Nanobody variants against an OmpA family protein from Xanthomonadaceae

The target was an OmpA family protein from Xanthomonadaceae, possibly a single domain of it: MQAGADSKATLYFEVGSAALPADFETALSGVYHRMQRDPALKARVSGFHDRSGDPAANAELAKQRASVVHDWLIAQGIAAERVSMDKPAETTGDGNANDARRVEVLVE

The starting nanobody was: EVQLVESGGGLVQPGRSLTLSCAASGFTVSDKIMGWYRQAPGKQRELVAAIIPEDLIYADSVKGRFTISRDNAKNSIYLQMNSLRPEDTALYYCAAIFSDIKKTYWGQGTQVTVSS

The predicted pose of the binder on its target:
């Protein structure tokens, strides 16, 4: 039995950057290992952005961030058909802009 | 037609170095996820190193010893392998991942054997 939150991972990005953050391996570890153990599982990768600035530019950056995470999973050996990307989403929260610059990976 | 041709493998003693090359045709290497993978006898193929648009990825077992690089003018990628160990013995494959169409193209592989 897997303990904890192996069904979801969240990565936070620096302003204006789609480079994988320094802690990305730790953040993705649980999701990645769960997907390796159970080949029936799929991952859905979603990029998020805040409400400020130019919406089209924000959506493009969120897509690039999600793409980097998607590409990492595939490079590690997860079959490409098991990993999908959602359209970029504006955060529905209201909190800190730092929290909005993220990618979520949901295993389902 | 997409083609990947690896070269540079061989037999070397532990502690020595090799450089693998992969010449690509039919696409531009900077446009795709490019990587080196290896398969030892009786084992599954595993990632060694990859270039993705924003980053470089290395397997834990090769960090600090191997370096992946790309030469866009030659449409090629390379794997510099230093401090080779017997455990690095494998058939090394170049791969191009076309994530937009969910397809991976593989080279034929080049053998690396690390033995006394």
């Amino acid at each position: 039995m897997q303990a904890g939150a192996d069904s979801k991972a969240t990565l936070y990005f620096e302003v204006g950057s789609a480079a994988l953050p320094a802690d990305f391996e730790t953040a993705l570890s649980g999701v990645y290992h769960r997907m390796q153990r159970d080949p029936a599982l799929k991952a859905r990768v979603s990029g998020f952005h805040d409400r400020s600035g130019d919406p089209a530019a924000n959506a493009e950056l969120a897509k690039q961030r999600a793409s980097v995470v998607h590409d990492w999973l595939i490079a590690q050996g997860i079959a490409a058909e098991r990993v999908s990307m959602d359209k970029p989403a504006e955060t529905t929260g209201d909190g800190n802009a730092n929290d909005a610059r993220r990618v979520e990976v949901l295993v389902e | 037609e997409v083609q990947l041709v690896e070269s540079g493998g061989g037999l070397v003693q532990p502690g020595r170095s090799l450089t693998l090359s992969c010449a690509a045709s039919g696409f531009t290497v900077s446009d795709k996820i490019m990587g080196w993978y290896r398969q030892a006898p009786g084992k599954q193929r595993e990632l060694v190193a990859a270039i993705i648009p924003e980053d470089l990825i290395y397997a834990d077992s090769v960090k600090g010893r191997f370096t992946i690089s790309r030469d866009n003018a030659k449409n090629s990628i390379y794997l510099q392998m230093n401090s080779l160990r017997p455990e690095d013995t494998a058939l090394y494959y170049c791969a191009a991942i076309f994530s937009d169409i969910k397809k991976t193209y593989w080279g034929q592989g080049t053998q690396v054997t690390v033995s006394s």

All structures were computed, and every statement about binding rests on a prediction of the interface, not on a measurement.

The first mutant carried Ile57→Arg in the nanobody's CDR2 (numbered sequentially along the chain) and ranked far worse than the parent sequence, meaning the best design so far. Ile57 had rested against target Trp72, whereas the arginine version could not be placed reliably on the target. A charged side chain was probably a poor substitute for a hydrophobic one beside that ring.

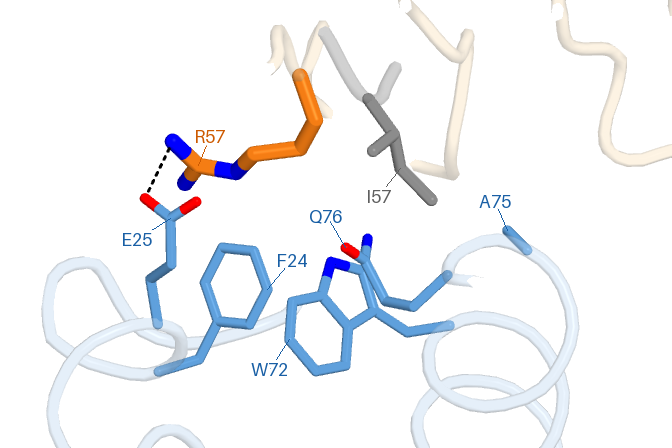
Ile57→Arg near target Phe24 and Trp72, with the old side chain in gray, the new one in orange and target residues in blue. Throughout, dashed lines are the polar contacts of just the one model drawn; only those that persist from model to model count as bonds in the text.

Combining Asp55→Arg with Ile57→Arg made predicted binding far weaker. Binder Asp55 had only grazed target Leu20, and again no dependable complex emerged. Since the edit at 57 was damaging alone, this said little about arginine at 55.

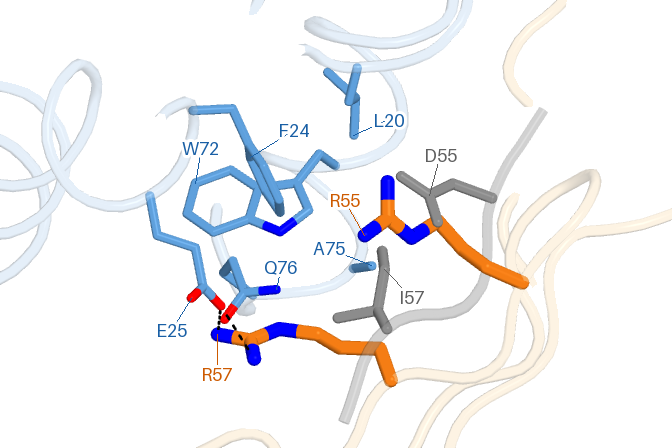
Asp55→Arg and Ile57→Arg with target Leu20, Phe24 and Trp72.

With Asp55→Asn, predicted affinity decreased. The edit removed a charge while keeping nearly the same shape, yet the binding orientation became uncertain. The aspartate's faint contact with target Leu20 did not explain this.

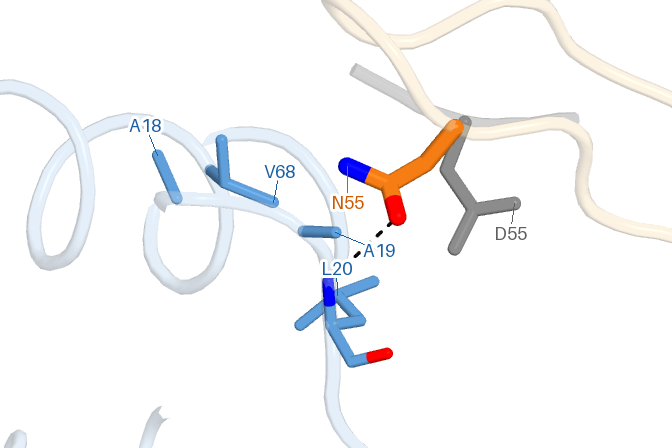
Asp55→Asn beside target Ala18, Ala19 and Leu20.

A mutant pairing Glu54→Val in CDR2 with Ser99→Asn in CDR3 ranked about level with the parent sequence and was not kept. Valine retained the glutamate's packing on target Val68 but lost Ala18, while Asn99 merely brushed target His70, Ile74 and Ala80. Binder Leu47 gained contact with target Ala75, so small gains and losses may have cancelled.

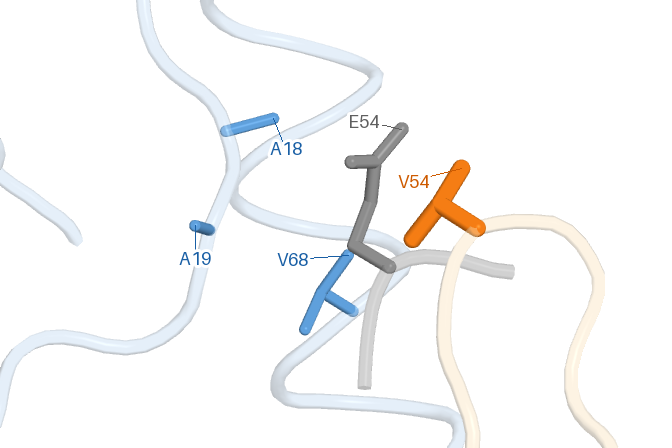
Glu54→Val with target Ala18, Ala19 and Val68.

The Ser99→Lys mutant was predicted to bind more tightly. Serine had scarcely reached target His70, but lysine lay against target Asp71 and formed a salt bridge with it. Its length and positive charge likely suited this acidic spot on the helix. Lys99 became part of the parent sequence.

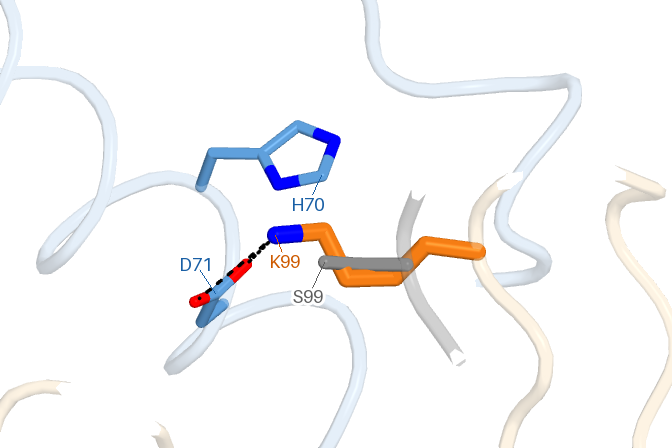
Ser99→Lys beside target His70 and Asp71.

In CDR1, Ile33→Pro caused a large decrease in predicted affinity. The isoleucine had packed against target Asp71, and the mutant had no trustworthy placement. Proline restricts the backbone and removes an amide hydrogen, which the loop may have tolerated poorly in this particular sequence.

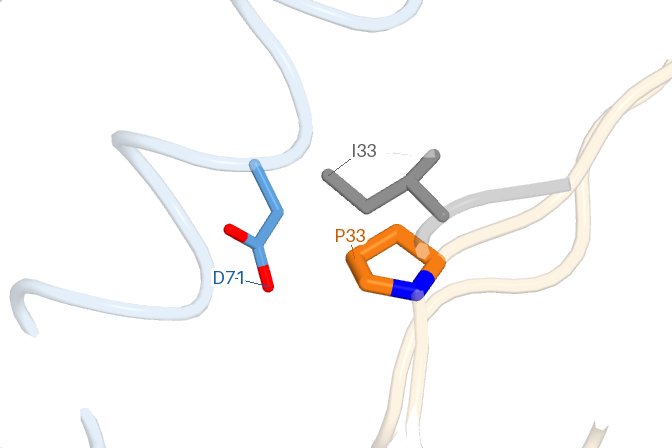
Ile33→Pro next to target Asp71.

Next, Ile52→Lys in CDR2 ranked far worse. Ile52 had also leaned on target Asp71, and the lysine mutant gave no convincing complex. A nearby acid was evidently not enough to make lysine useful, perhaps because this position needed compact, nonpolar packing.

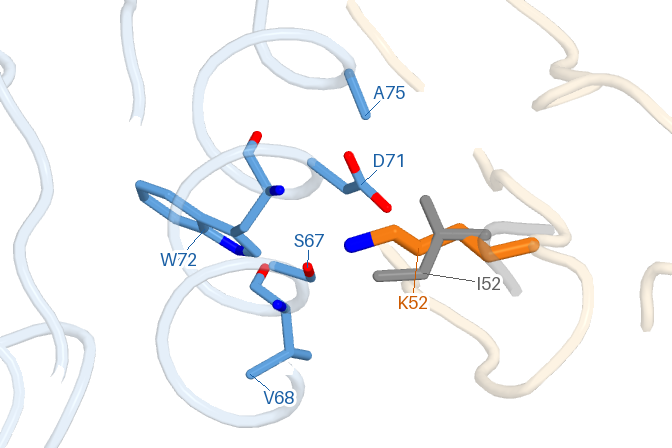
Ile52→Lys, overlaid on the earlier design's pose, with target Val68, Asp71 and Trp72.

Predicted binding was much weaker with Ile33→Leu and Ala50→Lys together. In the parent sequence, Ile33 met target Asp71 and Ala50 lightly touched target Ala75; the mutant's position was unresolved. Lysine may have crowded a small space, but its effect could not be separated from that of leucine's different branching.

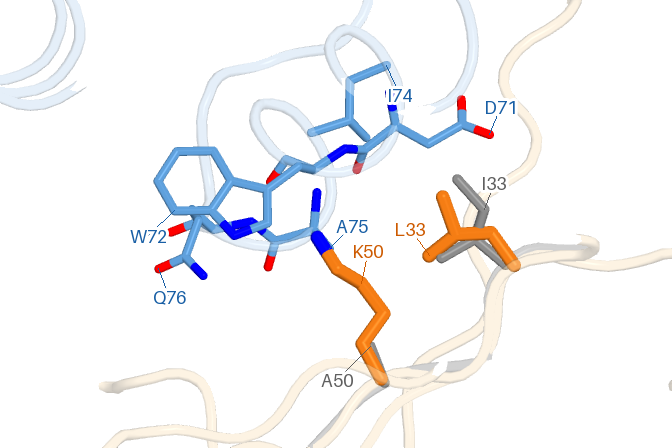
Ile33→Leu and Ala50→Lys, overlaid on the earlier design's pose, with target Asp71 and Ala75.

The adjacent CDR2 edits Pro53→Ala and Glu54→Met increased predicted affinity. Glu54 had packed on target Ser67 and Val68, but held its negative charge close to target Asp71. Met54 made no lasting contact, and position 53 went from skimming target Asp71 to skimming Val68. The gains appeared nearby: binder Ile52 reached target Trp72, and binder Asp55 packed on target Ala19 and hydrogen-bonded to the backbone of Leu20. Relief of charge repulsion, a loop freed from proline, or both could account for this. Both edits were carried forward.

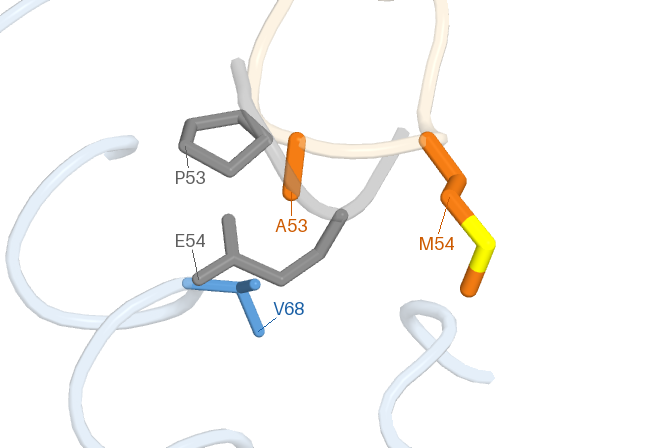
Pro53→Ala and Glu54→Met near target Val68, with the old binder overlaid on the new pose.

Ile101→Pro in CDR3 ranked worse than the updated parent sequence. Neither residue touched the target consistently, so the contacts offered no explanation. Proline might have altered the loop that presented binder Lys99 and Lys102.

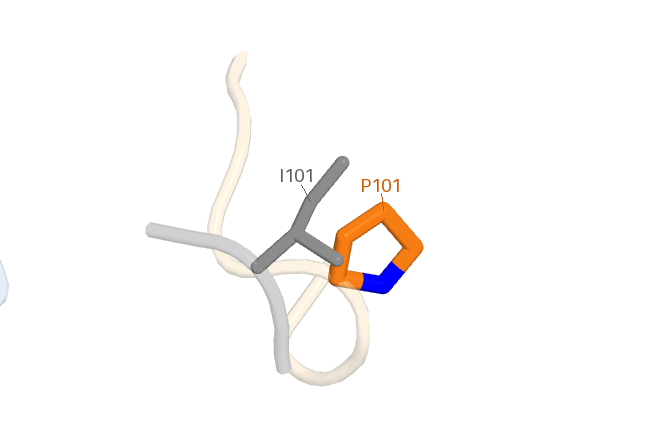
Ile101→Pro, with no target residue close enough to be drawn.

A mutant with Ile52→Phe and Asp55→Gly was predicted to bind far more weakly. Isoleucine had fitted against target Val68, Asp71 and Trp72, of which phenylalanine kept only Asp71. Glycine gave up the contacts with target Ala19 and Leu20, including the hydrogen bond. Binder Ile57 also lost target Phe24, although binder Met54 picked up target Val68. Either edit could have unsettled CDR2.

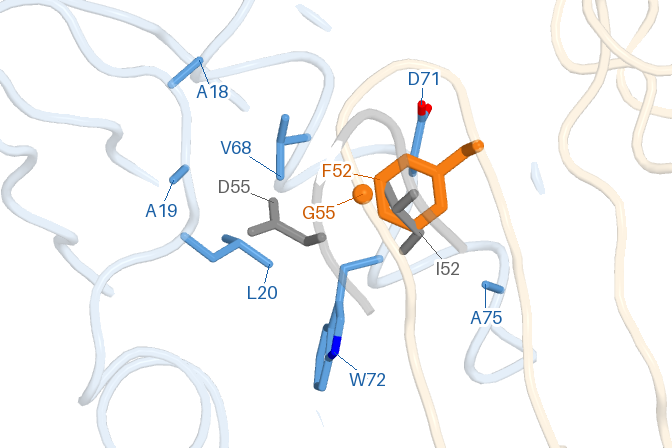
Ile52→Phe and Asp55→Gly with target Ala19, Leu20, Val68, Asp71 and Trp72.

Lys32→Asn together with Lys99→Ser weakened predicted binding. Binder position 32 had no stable contact either way. Lys99 had been hydrogen-bonding to target Ser67, packing on His70 and Asp71, and forming its salt bridge. Serine offered only a hydrogen bond to Asp71, and a new one from binder Lys102 to the backbone of target Ala80 did not compensate. Given the earlier single edit at 99, losing that lysine was the likelier cause.

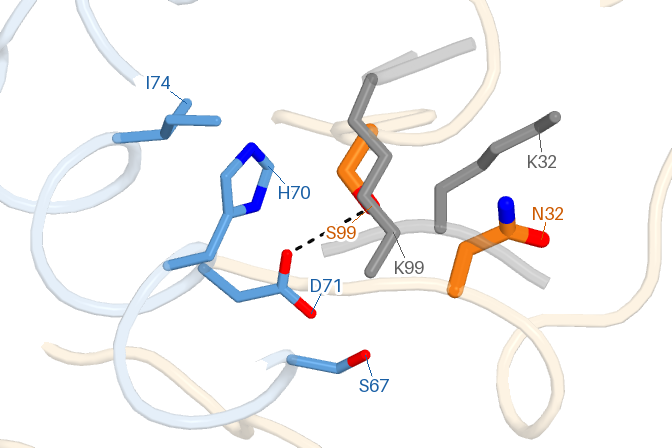
Lys32→Asn and Lys99→Ser with target Ser67, His70 and Asp71.

When Ile52→Phe was paired with Asp55→Trp, predicted affinity decreased sharply. The original residues had contacted the target helix at Val68, Asp71 and Trp72 and the target loop at Ala19 and Leu20. The mutant found no reliable orientation. Two aromatic rings may have been too bulky, though neither was tested alone.

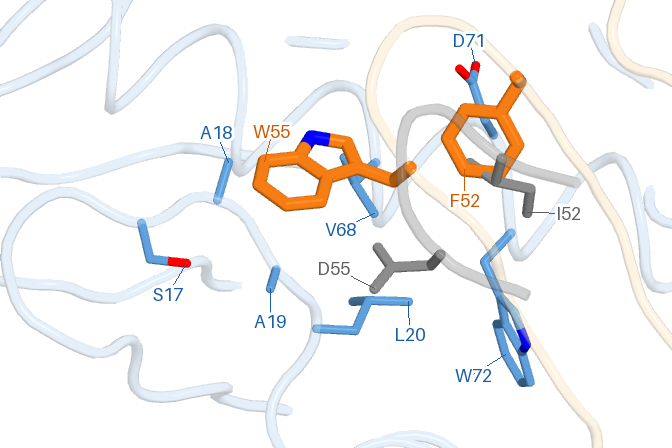
Ile52→Phe and Asp55→Trp with target Ala19, Leu20, Val68 and Trp72.

Ile33→Pro, now made in a parent sequence containing Ala53, Met54 and Lys99, ranked better and was kept. Proline packed on target Asp71 just as isoleucine had, so the contacts did not account for the gain. The same edit had ranked far worse before positions 53 and 54 changed, which suggested that what CDR1 could accommodate depended on the neighbouring CDR2.

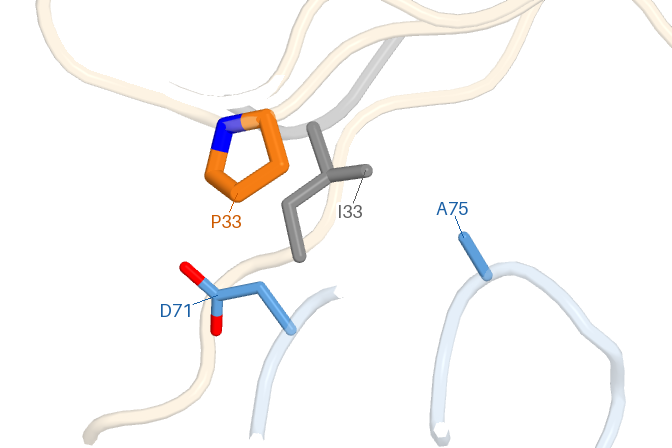
Ile33→Pro with target Asp71 and Ala75.

Repeating Asp55→Asn in this background left predicted binding essentially unchanged, and Asp55 stayed. Asparagine preserved the packing on target Ala19 and Leu20 and the hydrogen bond to the Leu20 backbone. Shape and hydrogen bonding seemed to matter more than charge here, although the same edit had been unfavorable in the starting nanobody.

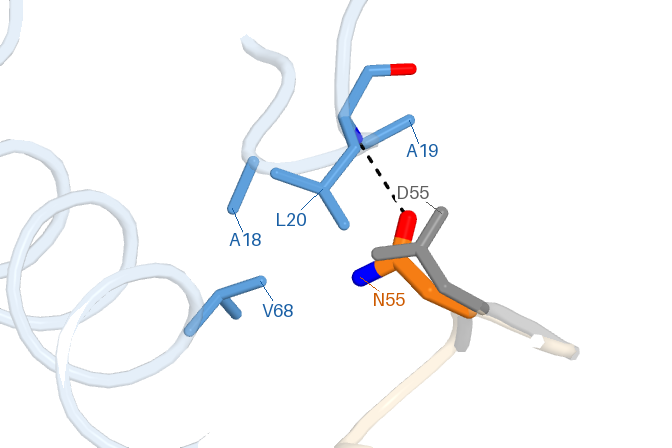
Asp55→Asn near target Ala19, Leu20 and Val68.

The combination of Asp55→Lys and Ile97→Val ranked far worse. Asp55 had held the target loop at Ala19 and Leu20, and Ile97 in CDR3 had covered target Ile74 and Ala75. No credible complex was obtained for the mutant. Lysine may have fitted the loop poorly, or the shorter valine may have loosened the packing on the helix.

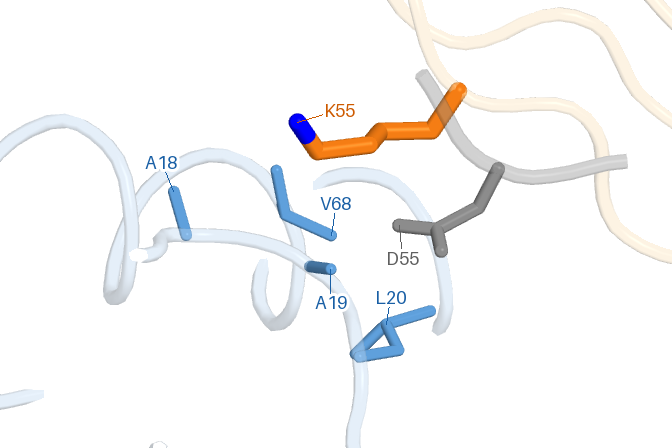
Asp55→Lys beside target Ala18, Ala19 and Leu20.

The best design overall carried Ile33→Pro, Pro53→Ala, Glu54→Met and Ser99→Lys. It ranked far better than the start, and its interface was predicted with moderate confidence.

Its sequence was: EVQLVESGGGLVQPGRSLTLSCAASGFTVSDKPMGWYRQAPGKQRELVAAIIAMDLIYADSVKGRFTISRDNAKNSIYLQMNSLRPEDTALYYCAAIFKDIKKTYWGQGTQVTVSS

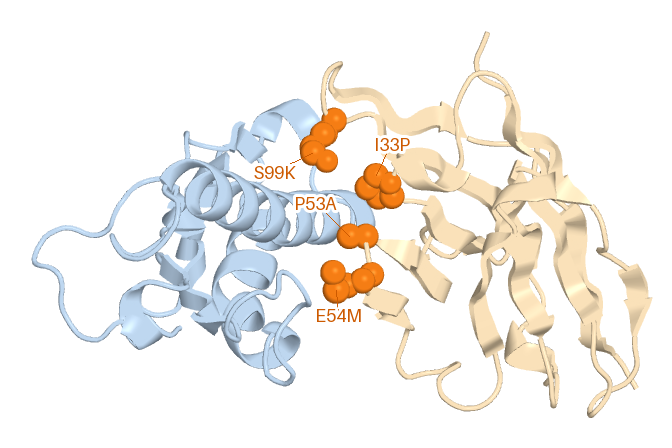
The whole final complex, with the target in pale blue, the binder in pale orange and the side chains that differ from the start as orange spheres.

Taken together, the predictions favored a binder that covered the target helix around Asp71 with mostly nonpolar side chains and reached that acid with a lysine at 99. Binder Ile52 lay on target Val68, Asp71 and Trp72, binder Ile57 on target Phe24 and Trp72, and binder Ile97 on target Ile74 and Ala75. A small polar residue at 55, aspartate or in the final background asparagine, bonded to the backbone of target Leu20. Framework Tyr37 and Leu47 met target Ala75 and binder Lys102 met target Ala80, though none of these was varied.

The predictions also preferred Ala53 with Met54 over the original proline and acid, and favored proline at 33 only once that pair was present. They argued against arginine at 57, lysine at 52 and proline at 101. Phenylalanine at 52, lysine at 50, and glycine or large side chains at 55 also looked best avoided, with less certainty because each appeared only alongside another edit.